# Fitting a minibinder around a phenylalanine and its acidic neighbours

A phenylalanine flanked by glutamates and aspartates marks this site on an ADP ribosyltransferase domain-containing protein from Chryseobacterium. The binder was a helical miniprotein of 90 residues. All structures and binding effects described here were computed, and none was measured.

Target sequence: MEEEAAVRLYTSGYYSGLNRAIRGEITMTEEYKVYKELLNNALKKLPKTSSSTFYRLEKMSPEMVSKEYAIGKTIEKKGFTSSTYDYMSAEEMMFDDAGFNILIKITGKNGKNIEATSKIPAEKEILFKSNTKFIVEEMKPMPSPISPSENIMFIKLIEK

Starting binder: SELRRRALEARGKGYIKELEKLVKELERLLKENPGLSEEIKEQIALVKRNLAYFQRKYEAGELKDHFEKYMKDSIKFSKELIEKIKRIVQ

In silico complex, binder last:
Amino acid sequence: MEEEAAVRLYTSGYYSGLNRAIRGEITMTEEYKVYKELLNNALKKLPKTSSSTFYRLEKMSPEMVSKEYAIGKTIEKKGFTSSTYDYMSAEEMMFDDAGFNILIKITGKNGKNIEATSKIPAEKEILFKSNTKFIVEEMKPMPSPISPSENIMFIKLIEK
Amino acid sequence: SELRRRALEARGKGYIKELEKLVKELERLLKENPGLSEEIKEQIALVKRNLAYFQRKYEAGELKDHFEKYMKDSIKFSKELIEKIKRIVQ
Repeated sequence: MEEEAAVRLYTSGYYSGLNRAIRGEITMTEEYKVYKELLNNALKKLPKTSSSTFYRLEKMSPEMVSKEYAIGKTIEKKGFTSSTYDYMSAEEMMFDDAGFNILIKITGKNGKNIEATSKIPAEKEILFKSNTKFIVEEMKPMPSPISPSENIMFIKLIEK
Repeated sequence: SELRRRALEARGKGYIKELEKLVKELERLLKENPGLSEEIKEQIALVKRNLAYFQRKYEAGELKDHFEKYMKDSIKFSKELIEKIKRIVQ
């Protein structure tokens, strides 16, 4: 009950403040600390998803991409990492927001399907707990799915 | 604002009709040439998904100004893909 409400609140837009606090960009209040713990506990109790492949979009300048990602690097996503098991959902998000320039394919085992309690079930969302580590397996330019005469950056991550 | 909306829908309809013609040609080329590479088949599938997206948005009255660039790019890409396939199969 309390944990289901935590997932519902996250998908209702609370995620931005929570993740910013976890990353140190704003104050990590006691409320956010409790919320982080509740959300991690909720995710832990959810069954494993049958999918092992997920898609995530990001917006990054070339300078930030170079700083954050390098083949073979272990990266830590301190906040919760949102993704989808449905490539078509990711593609539609790119149409809705022209700023997305990074397509990430995640191979992962601990992402949790939150569709059942999500305020936006059509996103077919898979959520990874805070402080998940990934290894960068591949980085390359690819044709943009929405403007194929242009390139975006493709990054393949493997959950550690 | 209503006049701008109707103008967007008219332009969008035109782009969608052109893209429909190009997809029909791509489908014909694929049917006649089943041995085309997986890369080309994926590029055809991408154009078809883009068309379906624009058709759905048009039918729902949900075209946005920034989709015009995407529709134009899909048309350009489809024309180039058709020419690429014709060179391969001639």

The target's Phe95 lay in a helix with Met88, Glu91, Glu92 and Asp96, while a loop from Pro145 to Glu150 supplied the other side of the site. The binder faced both with its second and third helices. Each candidate was compared with the reference, the best design up to that point.

## 1. Position 54

Model output for phenylalanine 54 to valine: greatly improved binding to the target. In the binder's second helix, the ring and its smaller replacement each rested against the target's Phe95. New contacts appeared nearby: binder Lys57 formed a salt bridge with Asp96, Lys64 hydrogen-bonded to that residue's backbone, and His66 met Ala98. Removing bulk may have let these neighbours settle closer. This candidate became the reference.

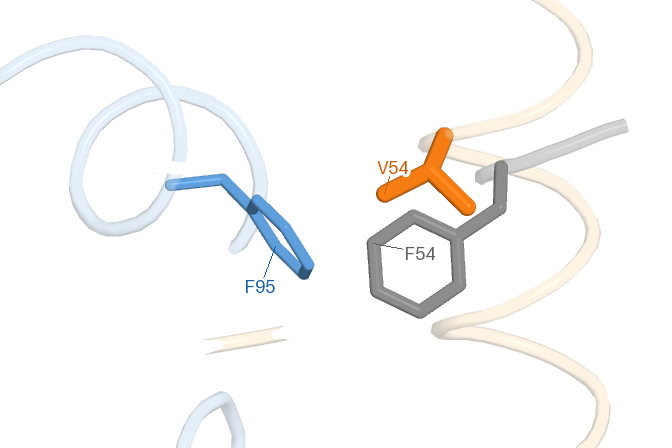
Phenylalanine 54 to valine beside Phe95, with the old side chain gray, the new one orange and target residues blue. Each close-up shows one of several predicted models, with close polar atoms joined by dashes; some don't hold up in repeat predictions, and the text doesn't count them.

## 2. Position 67

Under phenylalanine 67 to leucine, the interface was predicted to become much weaker. From the third helix, Phe67 had lain against the target's Phe95 and Asp96. With leucine, the binder could not be placed reliably, suggesting that a broad aromatic face mattered more here than hydrophobicity alone. The edit was dropped.

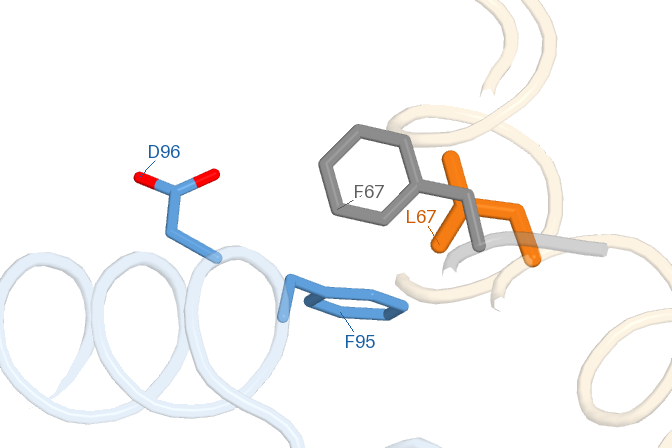
Phenylalanine 67 to leucine near the target's Phe95 and Asp96.

## 3. Position 46

In predicted binding, the leucine 46 to valine candidate was essentially unchanged. Either side chain reached from the second helix to the target's Pro145 and Pro148, so the shorter one apparently covered these nonpolar rings adequately. The reference kept leucine.

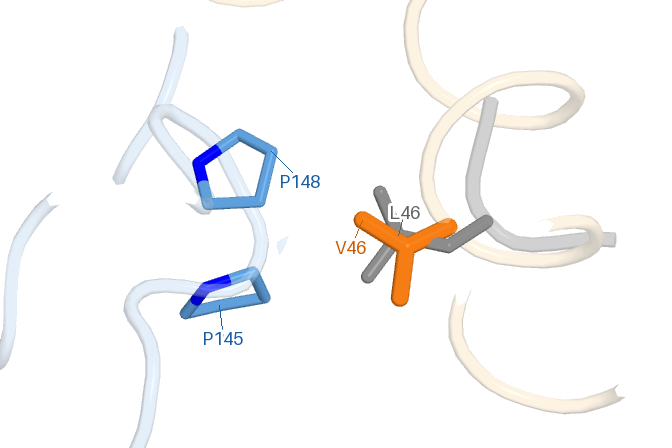
Leucine 46 to valine beside the target's Pro145 and Pro148.

## 4. Position 53

Modelled binding under tyrosine 53 to aspartate was severely impaired. Tyr53, in the second helix, had leaned on the target's Glu92 and Phe95 and hydrogen-bonded to Asp96. No dependable complex emerged with aspartate, which probably sacrificed packing while bringing negative charge to an acidic patch. The reference stood.

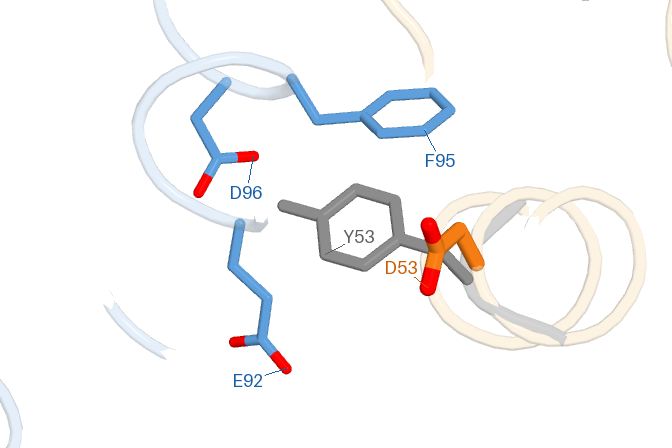
Tyrosine 53 to aspartate, overlaid on the earlier pose, with the target's Glu92, Phe95 and Asp96.

## 5. Position 54

For valine 54 to leucine, the model indicated about the same binding. Valine touched the target's Phe95, whereas leucine made no consistent contact. That contact therefore seemed dispensable, and the earlier gain more likely came from removing the phenylalanine. Valine stayed.

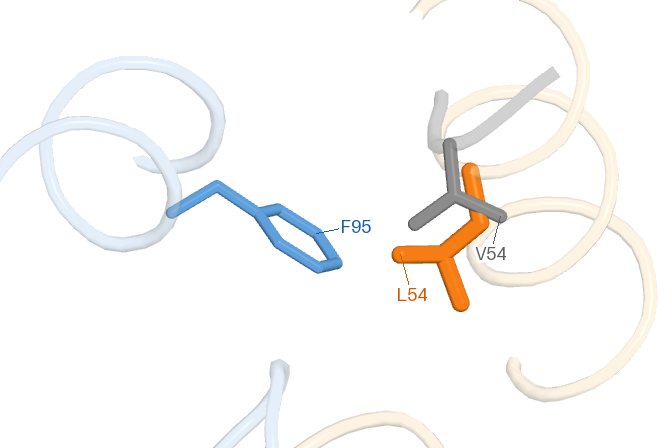
Valine 54 to leucine near the target's Phe95.

## 6. Positions 46, 49 and 50

With leucine 46 to valine, arginine 49 to serine and asparagine 50 to methionine, all in the second helix, the interface was expected to weaken. Val46 met the target's Pro143 and Pro145 instead of Pro145 and Pro148. Arg49 had rested on Met88 and formed a salt bridge with Glu91, but serine offered only a hydrogen bond to Glu91. Met50 kept the asparagine's contact with Phe95 without its hydrogen bond to the Pro145 backbone.

Elsewhere, binder Tyr53 and Lys57 lost their bonds to Asp96, and Lys57 replaced Arg56 as the partner of Glu92. The valine had been harmless alone, casting suspicion on the other edits without separating them. None was adopted.

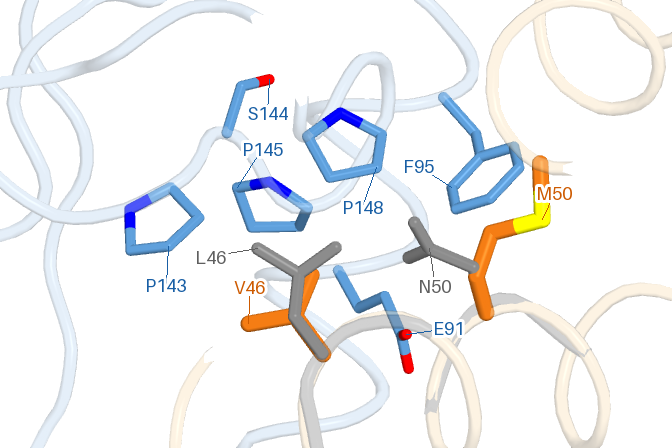
Leucine 46 to valine and asparagine 50 to methionine, with the old binder overlaid on the new pose, near the target's Glu91, Phe95, Pro143, Pro145 and Pro148.

## 7. Position 64

Computed binding for the lysine 64 to serine candidate was far poorer. Lys64, in the loop between the binder's second and third helices, had hydrogen-bonded to the backbone of the target's Asp96. With serine, the binder's placement became uncertain, perhaps because reach and positive charge were both lost. Lysine was retained.

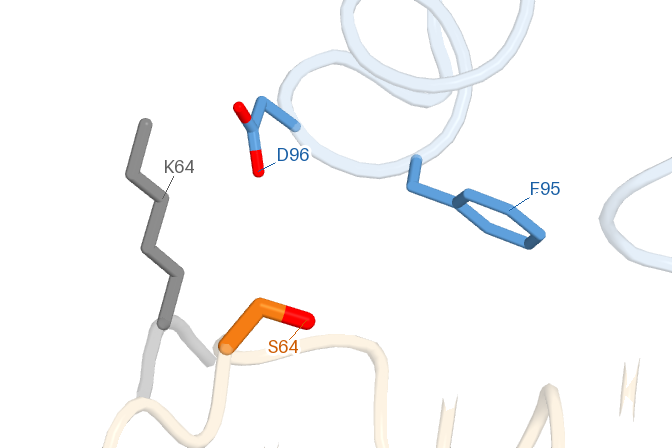
Lysine 64 to serine near the target's Phe95 and Asp96.

## 8. Positions 53, 57 and 77

Under tyrosine 53 to phenylalanine, lysine 57 to methionine and phenylalanine 77 to methionine, predicted binding fell sharply. The edits removed the hydroxyl and the charge that had engaged the target's Asp96, along with a third-helix ring that had covered Pro148. No trustworthy pose resulted, and the blame could not be divided. The reference was unchanged.

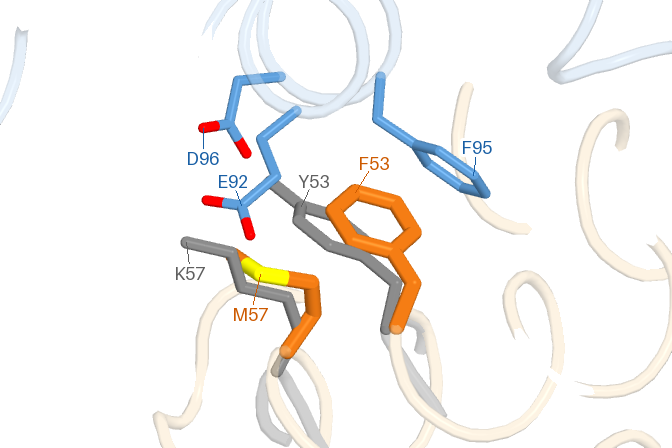
Tyrosine 53 to phenylalanine and lysine 57 to methionine, overlaid on the earlier pose, with the target's Glu92, Phe95 and Asp96.

## 9. Position 50

Model output for asparagine 50 to valine: impaired binding. Valine still touched the target's Phe95 and added Ile146, but could not donate the amide's hydrogen bond to the Pro145 backbone. Binder Arg49 also left Met88, while Asp73 lost contacts with Ser147 and the Ser149 backbone and approached the similarly charged Glu150. Extra nonpolar contact apparently did not compensate, and asparagine stayed.

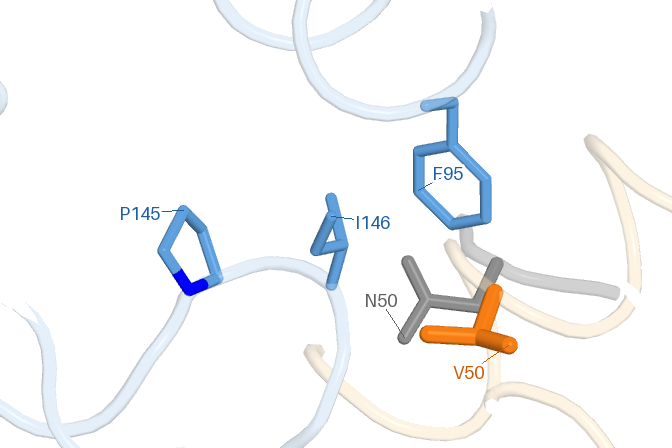
Asparagine 50 to valine among the target's Phe95, Pro145 and Ile146.

## 10. Positions 56, 64 and 67

With arginine 56 to lysine, lysine 64 to arginine and phenylalanine 67 to leucine, the modelled interface became much weaker. The original residues had engaged the target's Glu92, the Asp96 backbone, and Phe95 and Asp96, respectively. The candidate had no reliable pose. Leucine 67 alone had done the same, so little could be learned about the charge-preserving edits. All were discarded.

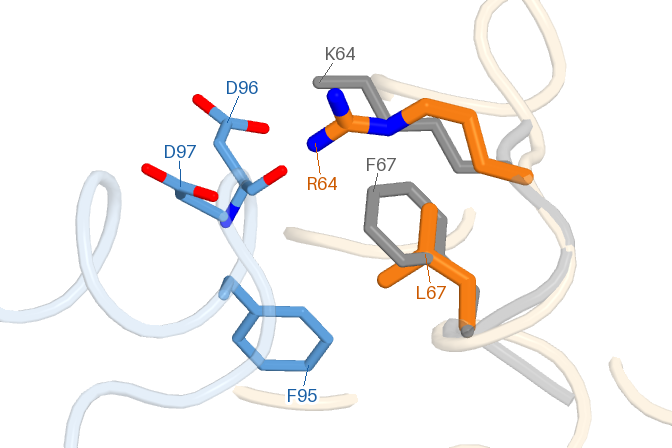
Phenylalanine 67 to leucine and lysine 64 to arginine, overlaid on the earlier pose, with the target's Phe95, Asp96 and Asp97.

## 11. Positions 53, 66 and 73

The candidate combining tyrosine 53 to glutamate, histidine 66 to serine and aspartate 73 to methionine was predicted to bind far less well. In the third helix, His66 had hydrogen-bonded to the backbone of the target's Phe95 and Asp96, and Asp73 to Ser147 and Ser149. The edits shortened one polar anchor, made the other nonpolar, and again put an acid at position 53. Any of these might explain why no convincing complex formed. The reference remained.

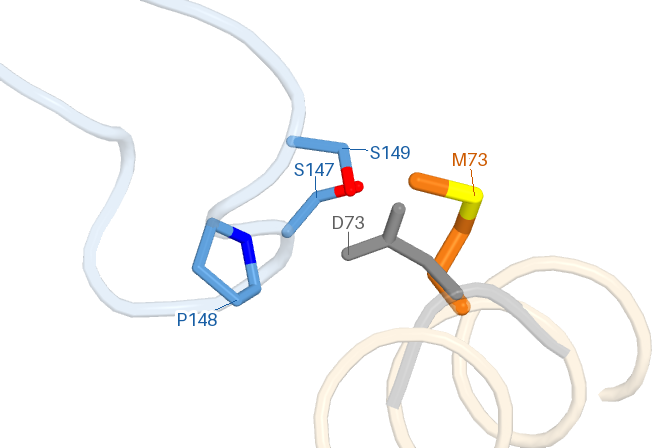
Aspartate 73 to methionine, overlaid on the earlier pose, beside the target's Ser147, Pro148 and Ser149.

## 12. Position 53

Computed binding under tyrosine 53 to arginine was improved. Arginine gave up the hydrogen bond to the target's Asp96, but still lay against Phe95 and formed salt bridges with Glu91 and Glu92. Its long stem and positive tip seemed to suit this mixed surface, consistent with the poor showing of acids here.

Binder Lys57 now also touched Phe95, while Asn50 no longer did, and Tyr70 hydrogen-bonded to the backbone of Met94 and Phe95. This candidate became the reference.

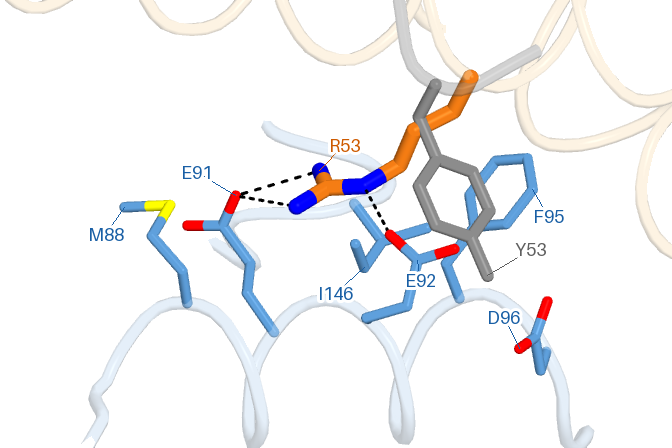
Tyrosine 53 to arginine among the target's Glu91, Glu92, Phe95 and Asp96.

## 13. Positions 46, 70 and 74

For leucine 46 to valine, tyrosine 70 to isoleucine and serine 74 to leucine, the model indicated stronger binding. Val46 kept the target's Pro148 but released Pro145. In the third helix, Ile70 preserved packing on Phe95 and Ile146 without the tyrosine's hydrogen bonds, and Leu74 reached Pro148, where serine had made no lasting contact. Better nonpolar coverage of the loop was a plausible cause, although no single edit could be credited. All three entered the new reference.

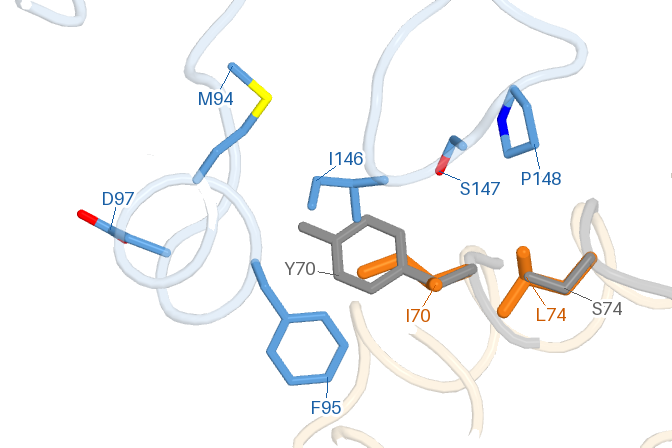
Tyrosine 70 to isoleucine and serine 74 to leucine near the target's Met94, Phe95, Ile146 and Pro148.

## 14. Position 66

Under histidine 66 to asparagine, the interface was predicted to weaken greatly. Asparagine kept the hydrogen bond to the target's Phe95 backbone and the contact with Ala98, but lost the Asp96 backbone and Asp97. Binder Lys64 also let go of Asp96, and Phe67 left Phe95, despite added contacts from Arg53 and Lys57 to Glu92. The histidine ring may have held this whole corner in register, and it was kept.

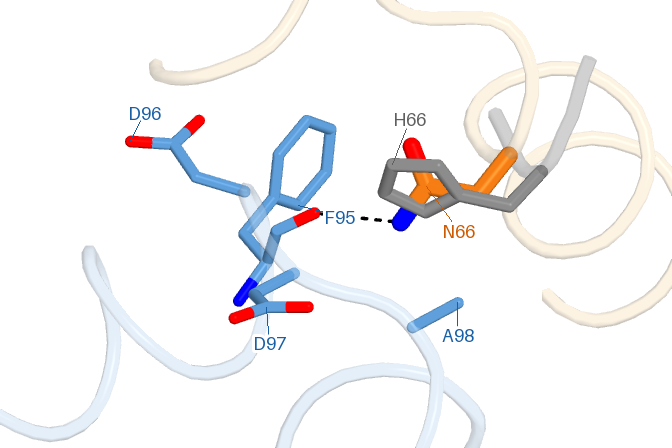
Histidine 66 to asparagine beside the target's Phe95, Asp96, Asp97 and Ala98.

## 15. Position 50

In modelled binding, the asparagine 50 to phenylalanine candidate was much worse. The ring pressed on the target's Pro145 and Ile146 but, like methionine and valine, lacked the backbone hydrogen bond. Although binder Asp73 exchanged packing on Ser147 for a hydrogen bond, Val46 lost Pro148 and Ile70 lost Ile146, suggesting that the bulk displaced the loop. The edit was rejected.

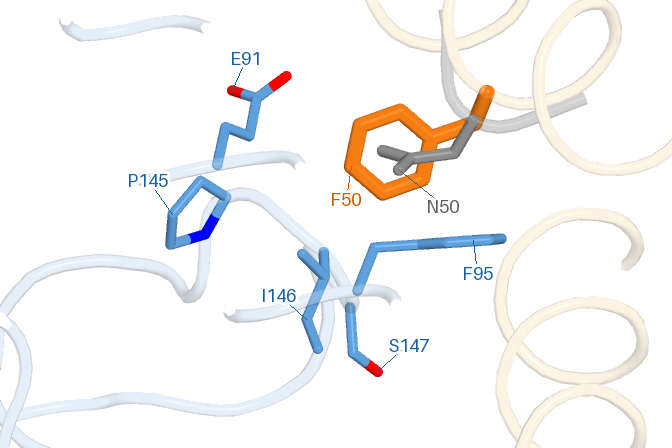
Asparagine 50 to phenylalanine near the target's Phe95, Pro145, Ile146 and Ser147.

## The resulting design

Candidate 13 was the best overall, with a confidently modelled interface and far better predicted binding than the start. It carried Val46, Arg53, Val54, Ile70 and Leu74.

Final binder: SELRRRALEARGKGYIKELEKLVKELERLLKENPGLSEEIKEQIAVVKRNLARVQRKYEAGELKDHFEKIMKDLIKFSKELIEKIKRIVQ

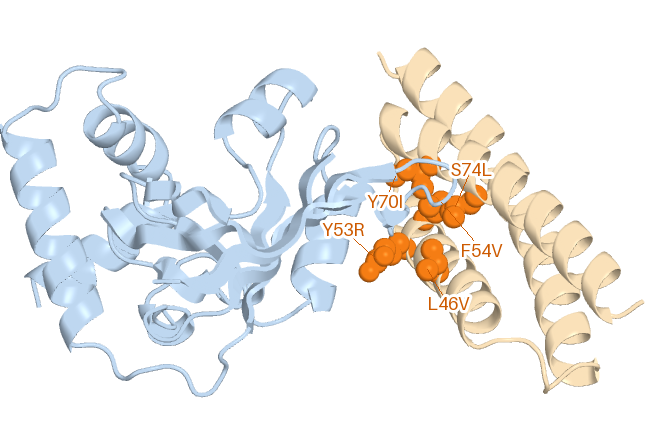
The final complex, with the target pale blue, the binder pale orange and side chains that differ from the start as orange spheres.

## What the target wanted

Around the target's Phe95, the predictions favored an aromatic ring at binder position 67 and a smaller aliphatic residue at 54. Facing Glu91, Glu92 and Asp96, they favored positive charge, most clearly arginine at 53, accompanied by Arg49, Arg56 and Lys57, which were never changed alone. Along the proline-rich loop, the preferred design placed nonpolar residues at 46, 70, 74 and 77, with Asp73 bonding to Ser149.

The predictions also favored side chains that hydrogen-bonded to the target's backbone: Asn50 at Pro145, Lys64 at Asp96, and His66 at Phe95 and Asp96. They disfavored acids at 53, nonpolar residues at 50, shorter side chains at 64 or 66, phenylalanine at 54 and leucine at 67.